Researcher: The target is an acylphosphatase from mosquitoes, and the binder is a nanobody.

Target sequence: MGVQDVQDHVPVQCDFEIFGQVQGCGFTKHCRDNCIALGIKGWVKNSKQGTIMGKMQGAKADVNKMVEWLSKTGSPGCKIDKAEFTNWGTLSRFAFTDFAIRF

Starting nanobody: QVQLVESGGGSVQAGGSLRLSCAASGSNFIAPIMGWFRQAPGKEREGVAALNDPGGKTYYANSVKGRFTVSLDNAKNTVYLQMNSLKPEDTALYYCAASSRYSSGEPPFEGFDYWGQGTQVTVSA

Modelled complex:
Amino acid sequence: MGVQDVQDHVPVQCDFEIFGQVQGCGFTKHCRDNCIALGIKGWVKNSKQGTIMGKMQGAKADVNKMVEWLSKTGSPGCKIDKAEFTNWGTLSRFAFTDFAIRF
Amino acid sequence: QVQLVESGGGSVQAGGSLRLSCAASGSNFIAPIMGWFRQAPGKEREGVAALNDPGGKTYYANSVKGRFTVSLDNAKNTVYLQMNSLKPEDTALYYCAASSRYSSGEPPFEGFDYWGQGTQVTVSA
């Protein structure tokens, strides 16, 4: 209907890094499953620094839902201290065809 | 390169209204946080209003609550500040600002990386 409806489908990307007690609680699996359900492409991994990090590309509204989940909810049993989201931009083309866990 | 360009400033009598606009240029740039600051002569720059796009939250300085409204037009990558019931103490150079990042739990009006040149608002008694 309005301008907001069109903007909700705009393809966007961002990078994320989640700090806290976030490894060893199934975070990457839940992140992947949520992203697949939302049609978001990209990747997620456990970093060597003990964070969860990745990139997501998708419709702006769906990416924003993941921003909320990554910031406040996460996997059962995790403790999120901080979530950072960087490298925001619009896309003319997705760089990924799926959402994968990387090692 | 990101540029923020403000417009809509001017002179108005107390009780009047103005609408400021800030267009962000840079073909693929979007900012998760955009906002407005102001600086009156001889005073420190202060936060006025901010909008966190991913969370949909708005923040206002106490001195402007109920009178100013910040909003975003994502299609034009433009943030607005609707200023109603203007007072002489609102006279200032108003700056648009944007953050390249969004961090959960950060206080409002912190961490802005991009700044416009400012647009003057003058409110006469």
């Amino acid at each position: 209907m309005g301008v907001q409806d069109v903007q909700d489908h705009v393809p966007v990307q961002c990078d994320f890094e989640i700090f806290g007690q976030v490894q060893g609680c199934g975070f990457t699996k839940h992140c992947r499953d949520n992203c697949i359900a939302l049609g978001i492409k990209g990747w997620v991994k456990n970093s060597k620094q003990g964070t969860i990090m990745g990139k997501m590309q998708g419709a702006k509204a769906d990416v924003n839902k993941m921003v909320e989940w990554l910031s406040k909810t996460g996997s059962p049993g995790c403790k999120i201290d901080k979530a950072e989201f960087t490298n925001w931009g619009t896309l003319s083309r997705f760089a990924f065809t799926d959402f994968a866990i990387r090692f | 390169q990101v540029q923020l360009v403000e417009s809509g400033g001017g002179s108005v009598q107390a009780g009047g209204s103005l609408r400021l606009s800030c267009a962000a240029s840079g073909s693929n740039f979007i900012a998760p946080i955009m906002g407005w600051f102001r600086q009156a002569p001889g005073k420190e720059r202060e936060g006025v209003a901010a909008l966190n796009d991913p969370g949909g939250k708005t923040y206002y300085a106490n001195s402007v609550k109920g009178r100013f409204t910040v909003s975003l037009d994502n299609a034009k990558n433009t943030v607005y500040l609707q200023m109603n019931s203007l007072k002489p103490e609102d006279t200032a150079l108003y700056y648009c600002a944007a953050s390249s990042r969004y961090s959960s739990g950060e206080p409002p009006f912190e961490g802005f990386d991009y700044w416009g040149q400012g647009t003057q608002v003058t409110v006469s008694a």

Where is the site?

Modeller: It spans a target strand and loop from K82 to T90, helical residues between K60 and K72, and Q7 and V12. Numbering runs sequentially along each chain, without an antibody scheme. All structures and outcomes here are computed predictions, with nothing measured.

Researcher: The first candidate swaps P to I at position 32 in the binder's CDR1, plus R to K at position 101 and S to N at position 103 in CDR3. P32 rests on target W88, while the other two graze the strand around E84. Is it likely to gain or lose affinity?

Modeller: Likely to lose it, so the starting design stays. I32 still meets W88, and K101 and N103 engage target T86 and E84, but binder I30 trades W88 for T90. That shift may matter, though no single swap can be blamed.

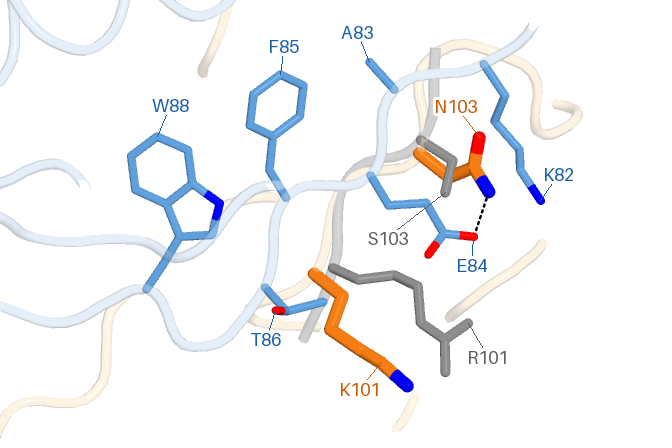
R to K at position 101 and S to N at position 103 near target E84 and T86, with old side chains gray, new ones orange and target residues blue. Throughout, dashed lines are the polar contacts of just the one model drawn; the description keeps to bonds found in a majority of the models.

Researcher: Does G to R at position 55 in CDR2 impair binding? The glycine has no stable contact.

Modeller: No, predicted binding improves, making this the best design so far. R55 forms a salt bridge with target E68 and lies against K72, while binder R101 gains contact with T86. The new contacts probably outweigh repulsion from the positive K72.

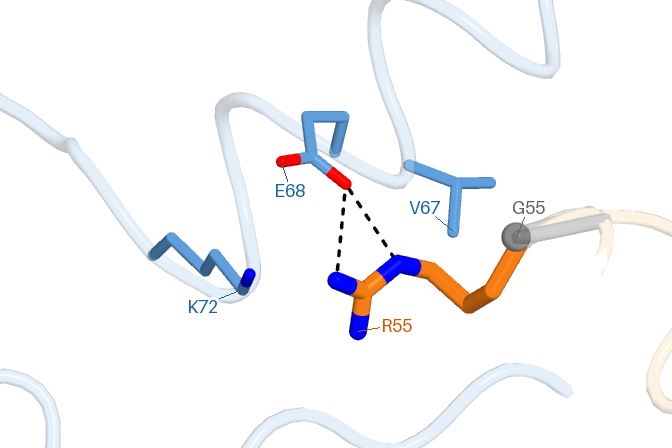
G to R at position 55, with target V67, E68 and K72.

Researcher: Binder I30, in CDR1, sits against target V12, W88 and G89. With I to E at position 30, does the nanobody hold on as well?

Modeller: No, it is predicted to hold on less well. E30 gains a salt bridge to target K60 and keeps W88 and G89, but loses V12. Placing a charge against this largely nonpolar patch probably costs more than the bridge returns.

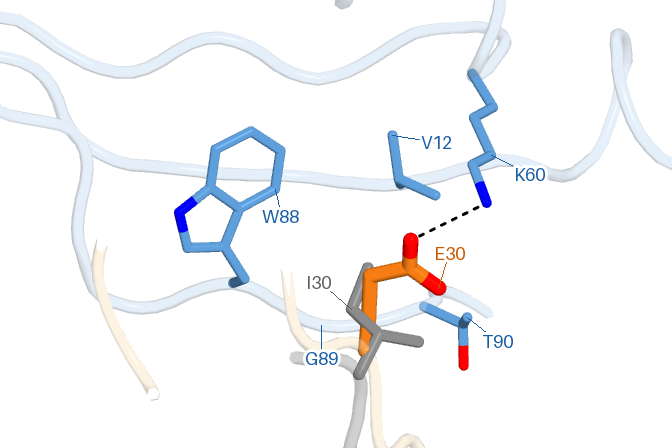
I to E at position 30, with target V12, K60 and W88.

Researcher: Binder K57, in CDR2, has no lasting contact at this stage. Would ordering K to N at position 57 give me a better binder?

Modeller: No, an equivalent one is expected. Asparagine makes no lasting contact either, which probably explains the indifference. K57 stays.

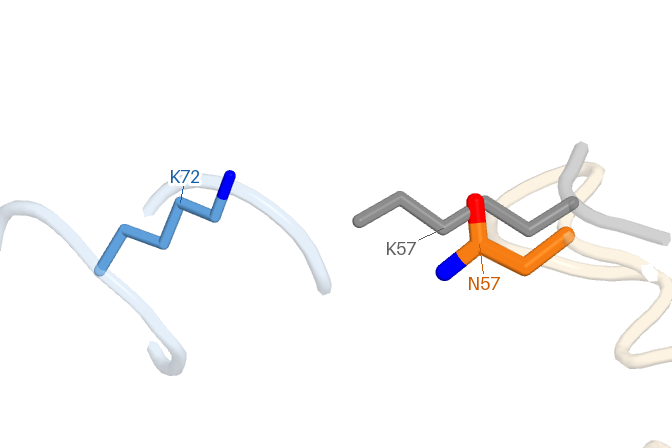
K to N at position 57, with target K72.

Researcher: Determine whether binding rises after P to R at position 32, where proline touches target W88.

Modeller: No, predicted binding falls sharply, and the nanobody cannot be placed reliably. A long, charged side chain may fit poorly where the compact proline meets the tryptophan ring.

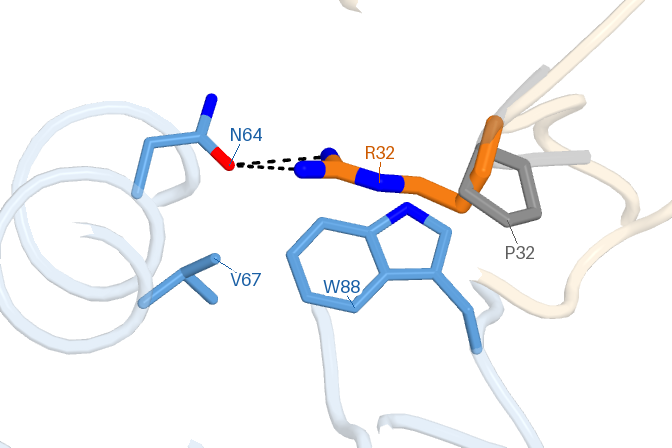
P to R at position 32, with target N64, V67 and W88.

Researcher: Binder P54, in CDR2, touches target V67 and W88. Is P to A at position 54 likely to hurt the interaction?

Modeller: No, it is predicted to help, and A54 joins R55 in the best design so far. Alanine keeps W88 but loses V67, so the contacts do not explain the gain. Removing proline's backbone constraint may let the loop settle better.

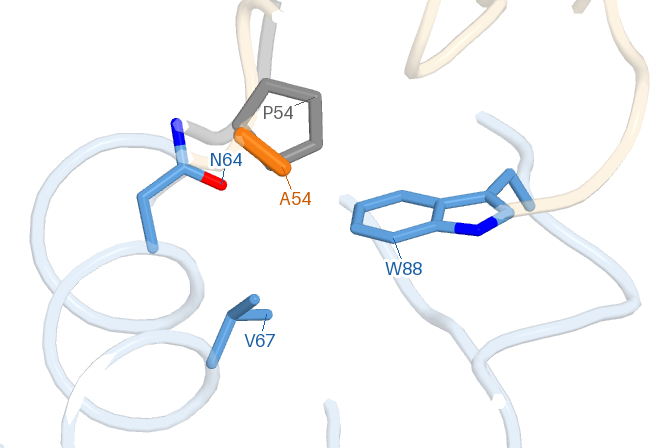
P to A at position 54, with target N64, V67 and W88.

Researcher: Take I to E at position 30, Y to W at position 102 and G to R at position 105. I30 now touches target W88, G89 and T90. In CDR3, Y102 meets target V67 and F85, with a backbone hydrogen bond to F85, and G105 grazes K82. Is affinity likely to rise or drop?

Modeller: It is predicted to drop a lot. W102 adds target S71, R105 leans on K82 and E30 pairs with K60, but position 30 loses T90 and binder N28 loses a hydrogen bond to it. Glutamate is a suspect, having hurt alone.

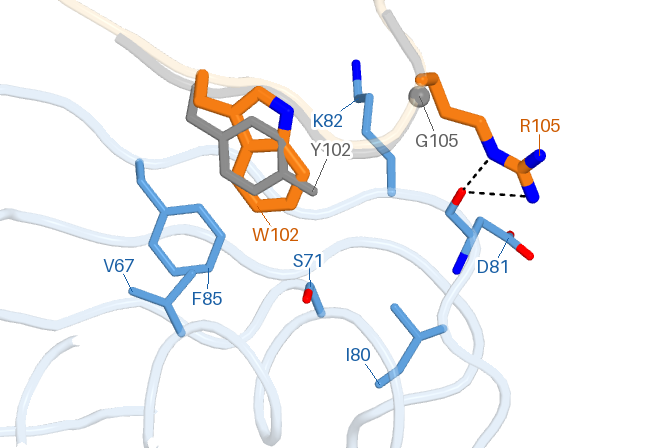
Y to W at position 102 and G to R at position 105, with target V67, S71, K82 and F85.

Researcher: Does combining I to E at position 30, P to L at position 32 and Y to W at position 102 impair binding? The old residues cover target W88 to T90, V67 and F85.

Modeller: Yes, modelled binding is severely impaired. L32 keeps target W88, W102 trades V67 for S71, and binder S100 gains a backbone hydrogen bond with W88. E30 again bridges to K60, while binder N28 loses a hydrogen bond to T90. The glutamate may outweigh any gains.

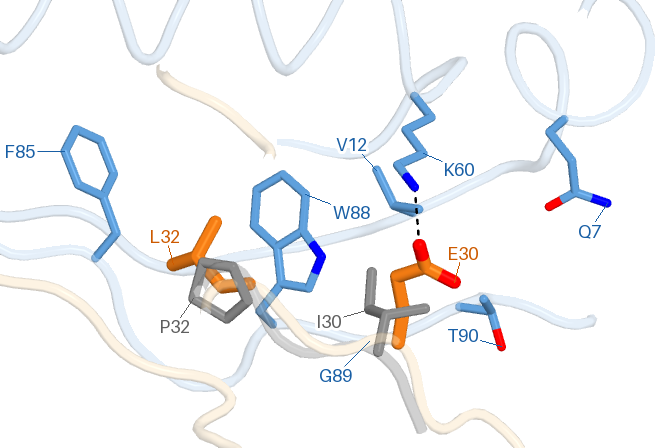
I to E at position 30 and P to L at position 32, with target K60, W88 and T90.

Researcher: Consider I to E at position 30, P to L at position 32 and G to R at position 105, replacing residues that touch target W88 to T90 and skim K82. Does the nanobody hold on as well?

Modeller: No, its predicted hold is far weaker. No dependable arrangement emerges, so there are no new contacts to interpret. Disturbing both CDR1 contacts with W88 could contribute.

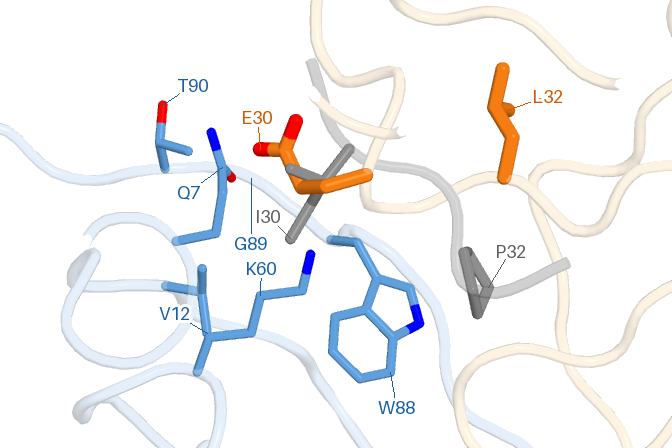
I to E at position 30 and P to L at position 32, with target V12, K60 and W88.

Researcher: Would ordering I to Q at position 30, S to V at position 100 and S to W at position 104 give me a better binder? I30 lies along target W88 to T90. In CDR3, S100 brushes T86 to W88, and S104 hydrogen-bonds to the backbone of target A83.

Modeller: No, a much worse one is predicted, with no trustworthy placement. Glutamine makes position 30 polar, and tryptophan replaces a small hydrogen-bonding side chain beside the strand. Either might hurt, but the swaps cannot be separated.

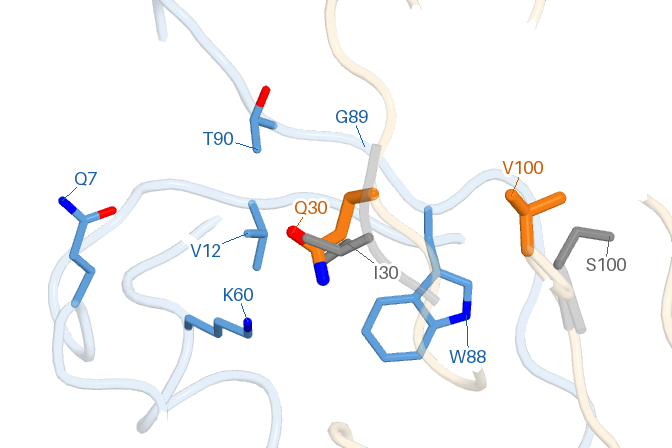
I to Q at position 30 and S to V at position 100, with target V12, W88 and T90.

Researcher: Does binding rise after P to G at position 32, S to D at position 100 and G to V at position 105? P32 rests on target W88, S100 brushes it, and G105 skims K82.

Modeller: No, computed binding falls steeply. G32 hardly reaches W88, D100 makes only glancing contacts, and V105 meets K82. Binder R55 shifts from target K72 to S71. Less cover for W88, with a charge introduced nearby, is a plausible cause.

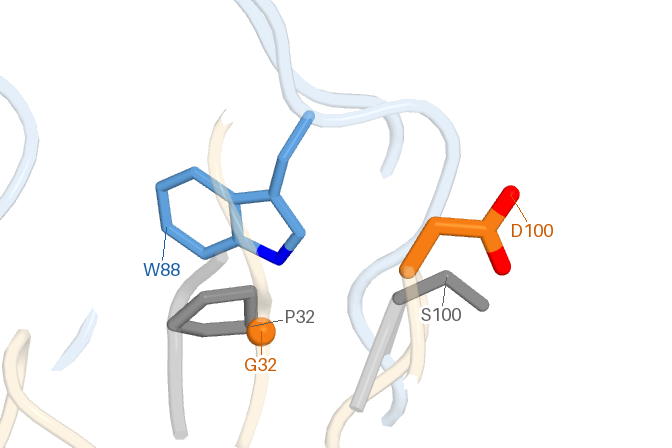
S to D at position 100 and P to G at position 32, with target W88.

Researcher: Is P to L at position 32 alone likely to hurt the interaction, given proline's contact with target W88?

Modeller: Yes, it is expected to hurt. Leucine keeps W88, but binder A54 moves from W88 to V67, R55 trades its packing against K72 for S71, and Y102 loses V67. Although binder N28 gains a hydrogen bond to T90, the larger side chain seems to unsettle its present neighbours.

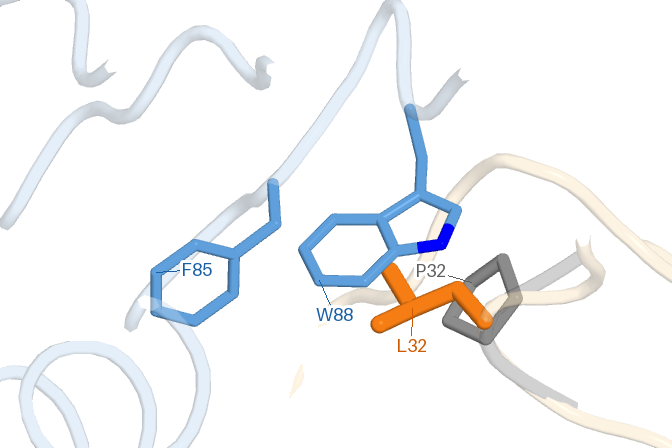
P to L at position 32, with target F85 and W88.

Researcher: Assess I to E at position 30 alone, now with A54 in the binder. Isoleucine touches target W88, G89 and T90. Is affinity likely to be gained or lost?

Modeller: A large loss is predicted. E30 touches target V12, W88 and G89 and bridges to K60, while binder A54 loses W88. Since glutamate hurts with or without the V12 contact, partial burial of its charge is the likelier problem.

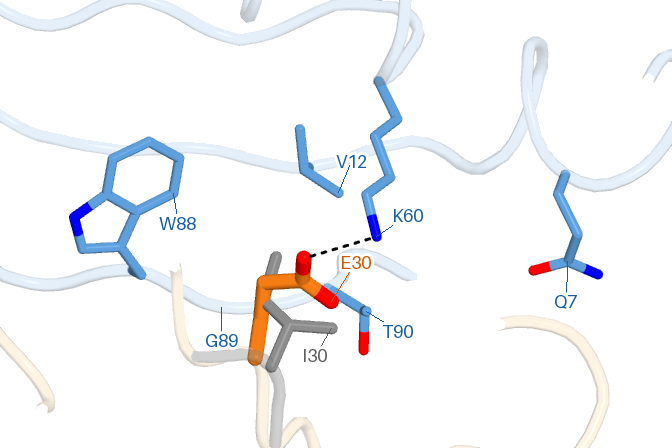
I to E at position 30, with target V12, K60, W88 and G89.

Researcher: Do N to I at position 28, Y to W at position 102 and S to I at position 103 together impair binding? N28, in CDR1, hydrogen-bonds to target T90, Y102 meets V67 and F85, and S103 grazes K82 to E84.

Modeller: Yes, predicted binding is greatly impaired. W102 adds target S71 and I103 lies against K82 and E84, but I28 keeps only the backbone bond to T90, and binder R55 no longer rests on K72. Losing asparagine's side-chain bond may contribute.

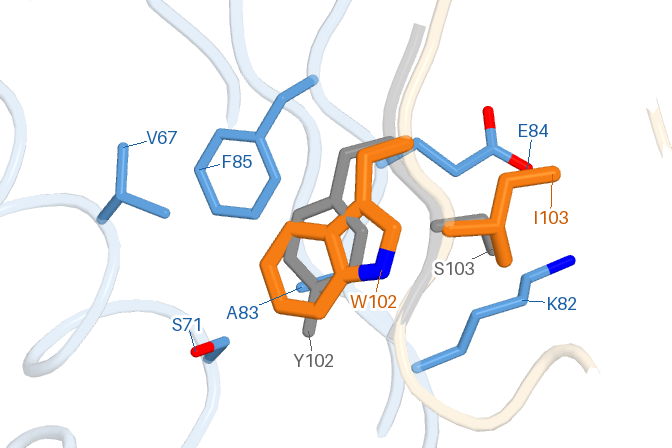
Y to W at position 102 and S to I at position 103, with target S71, K82, E84 and F85.

Researcher: With I to N at position 30, S to H at position 103 and G to V at position 105, does it hold on as well? I30 covers target W88 to T90, and the others lightly touch the strand near K82.

Modeller: No, it is predicted to hold on far less well, and its position is uncertain. The result fits a dislike of polar residues at position 30, without isolating that swap.

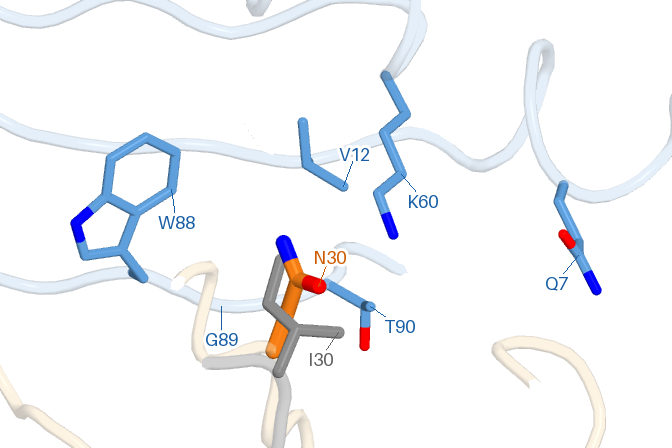
I to N at position 30, with target V12, W88, G89 and T90.

Researcher: Would ordering P to L at position 32, Y to W at position 102 and P to G at position 107 give me a better binder? P32 touches target W88, Y102 meets V67 and F85, and P107, in CDR3, has no stable contact.

Modeller: Yes, a better one is predicted, and all three swaps enter the best design so far. L32 keeps W88, while W102 retains tyrosine's contacts and adds target S71. Binder S100 gains a backbone hydrogen bond with W88, N28 gains one to T90, and A54 moves from W88 to V67. Leucine hurts alone, so context matters. Glycine may let CDR3 accommodate the larger residues, but the credit belongs to the combination.

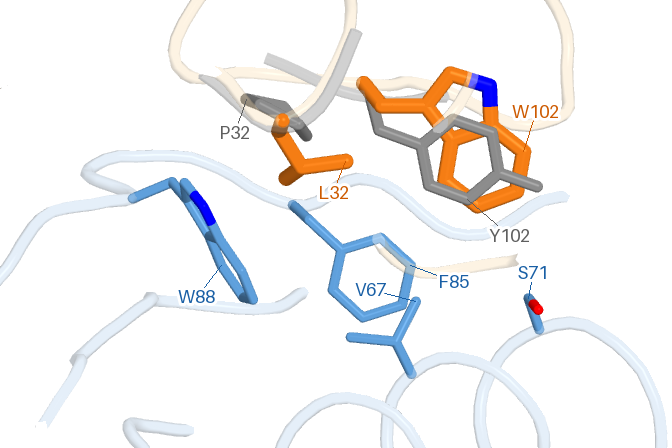
Y to W at position 102 and P to L at position 32, with target V67, S71, F85 and W88.

Researcher: Determine whether binding rises after I to F at position 30, S to N at position 100 and S to D at position 103. I30 now touches target V12 and W88 to T90, S100 bonds to and rests on W88, and S103 grazes K82 to E84.

Modeller: No, predicted binding falls a long way, leaving no reliable complex to inspect. Phenylalanine may be too bulky, asparagine may disturb the pairing with W88, or aspartate may repel target E84.

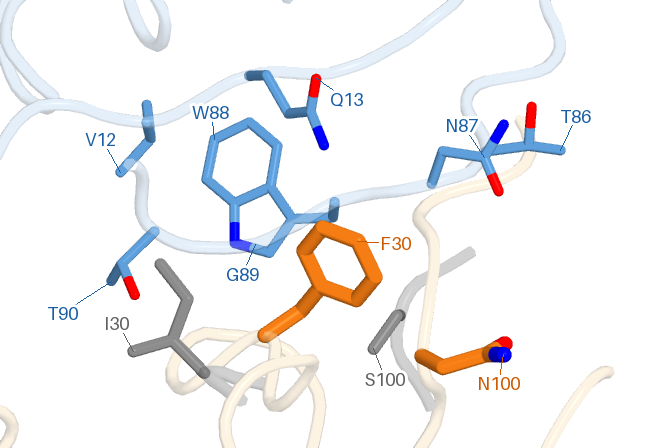
I to F at position 30 and S to N at position 100, overlaid on the earlier design's pose, with target V12 and W88.

Researcher: Are L to W at position 32, R to W at position 55 and S to F at position 100 likely to hurt the interaction? L32 and S100 touch target W88, while R55 pairs with E68 and lies against K72.

Modeller: Yes, they are expected to hurt badly. W32 reaches target V67, F85 and W88, and F100 keeps serine's contacts. W55 touches V67, E68 and K72 but forms no salt bridge. Binder I30 gains a hydrogen bond to W88 yet loses V12 and G89, and A54 loses V67. Crowding and the missing charge pair are plausible causes.

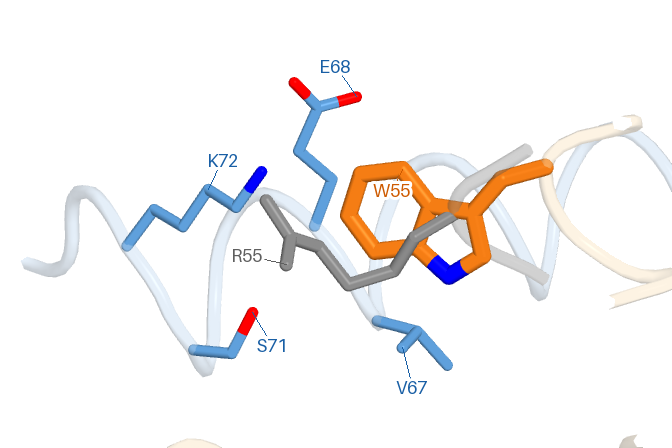
R to W at position 55, with target V67, E68 and K72.

Researcher: Assess L to E at position 32, R to S at position 55 and S to H at position 103. L32 touches target W88, R55 bridges to E68, and S103 skims the strand. Is the candidate likely to gain or lose affinity?

Modeller: It is predicted to lose a great deal, and no clear docking emerges. Putting a charge beside W88 while removing E68's partner could explain that.

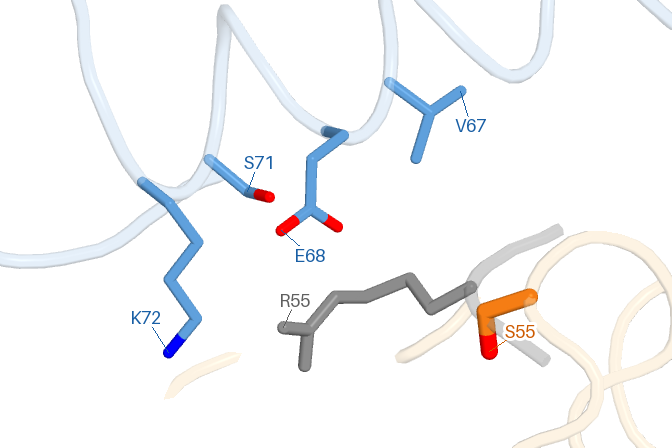
R to S at position 55, overlaid on the earlier design's pose, with target E68 and K72.

Researcher: Which design is best overall?

Modeller: The one carrying G to R at position 55, P to A at position 54, P to L at position 32, Y to W at position 102 and P to G at position 107. Its predicted binding is far better than the starting nanobody's, and its interface is modelled with confidence.

Final sequence: QVQLVESGGGSVQAGGSLRLSCAASGSNFIALIMGWFRQAPGKEREGVAALNDARGKTYYANSVKGRFTVSLDNAKNTVYLQMNSLKPEDTALYYCAASSRWSSGEGPFEGFDYWGQGTQVTVSA

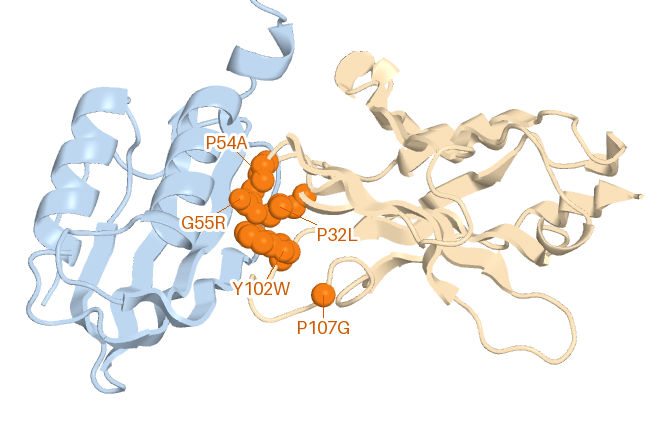
The whole final complex, with the target pale blue, the binder pale orange and side chains that differ from the start as orange spheres.

Researcher: What does this target want from a binder?

Modeller: The predictions favor moderately sized nonpolar side chains around target W88: isoleucine at binder position 30, and at position 32 either proline or, alongside W102 and G107, leucine. Along the target's strand and loop, they favor backbone hydrogen bonds from binder S104 to A83, W102 to F85, S100 to W88 and N28 to T90. The aromatic side chain at position 102 spans target F85, V67 and S71.

At the helix, they favor a small alanine at binder position 54 and complementary charges, with R55 facing target E68. Binder D53 and framework N74 engage target K60, though no swap probes them.

They argue against glutamate at position 30, even with a salt bridge, and arginine at position 32. Less certainly, because those swaps come in groups, they discourage other polar or bulky residues at position 30 and replacing N28, R55, S100, S103 or S104. Extra contacts alone do not reliably improve predicted binding.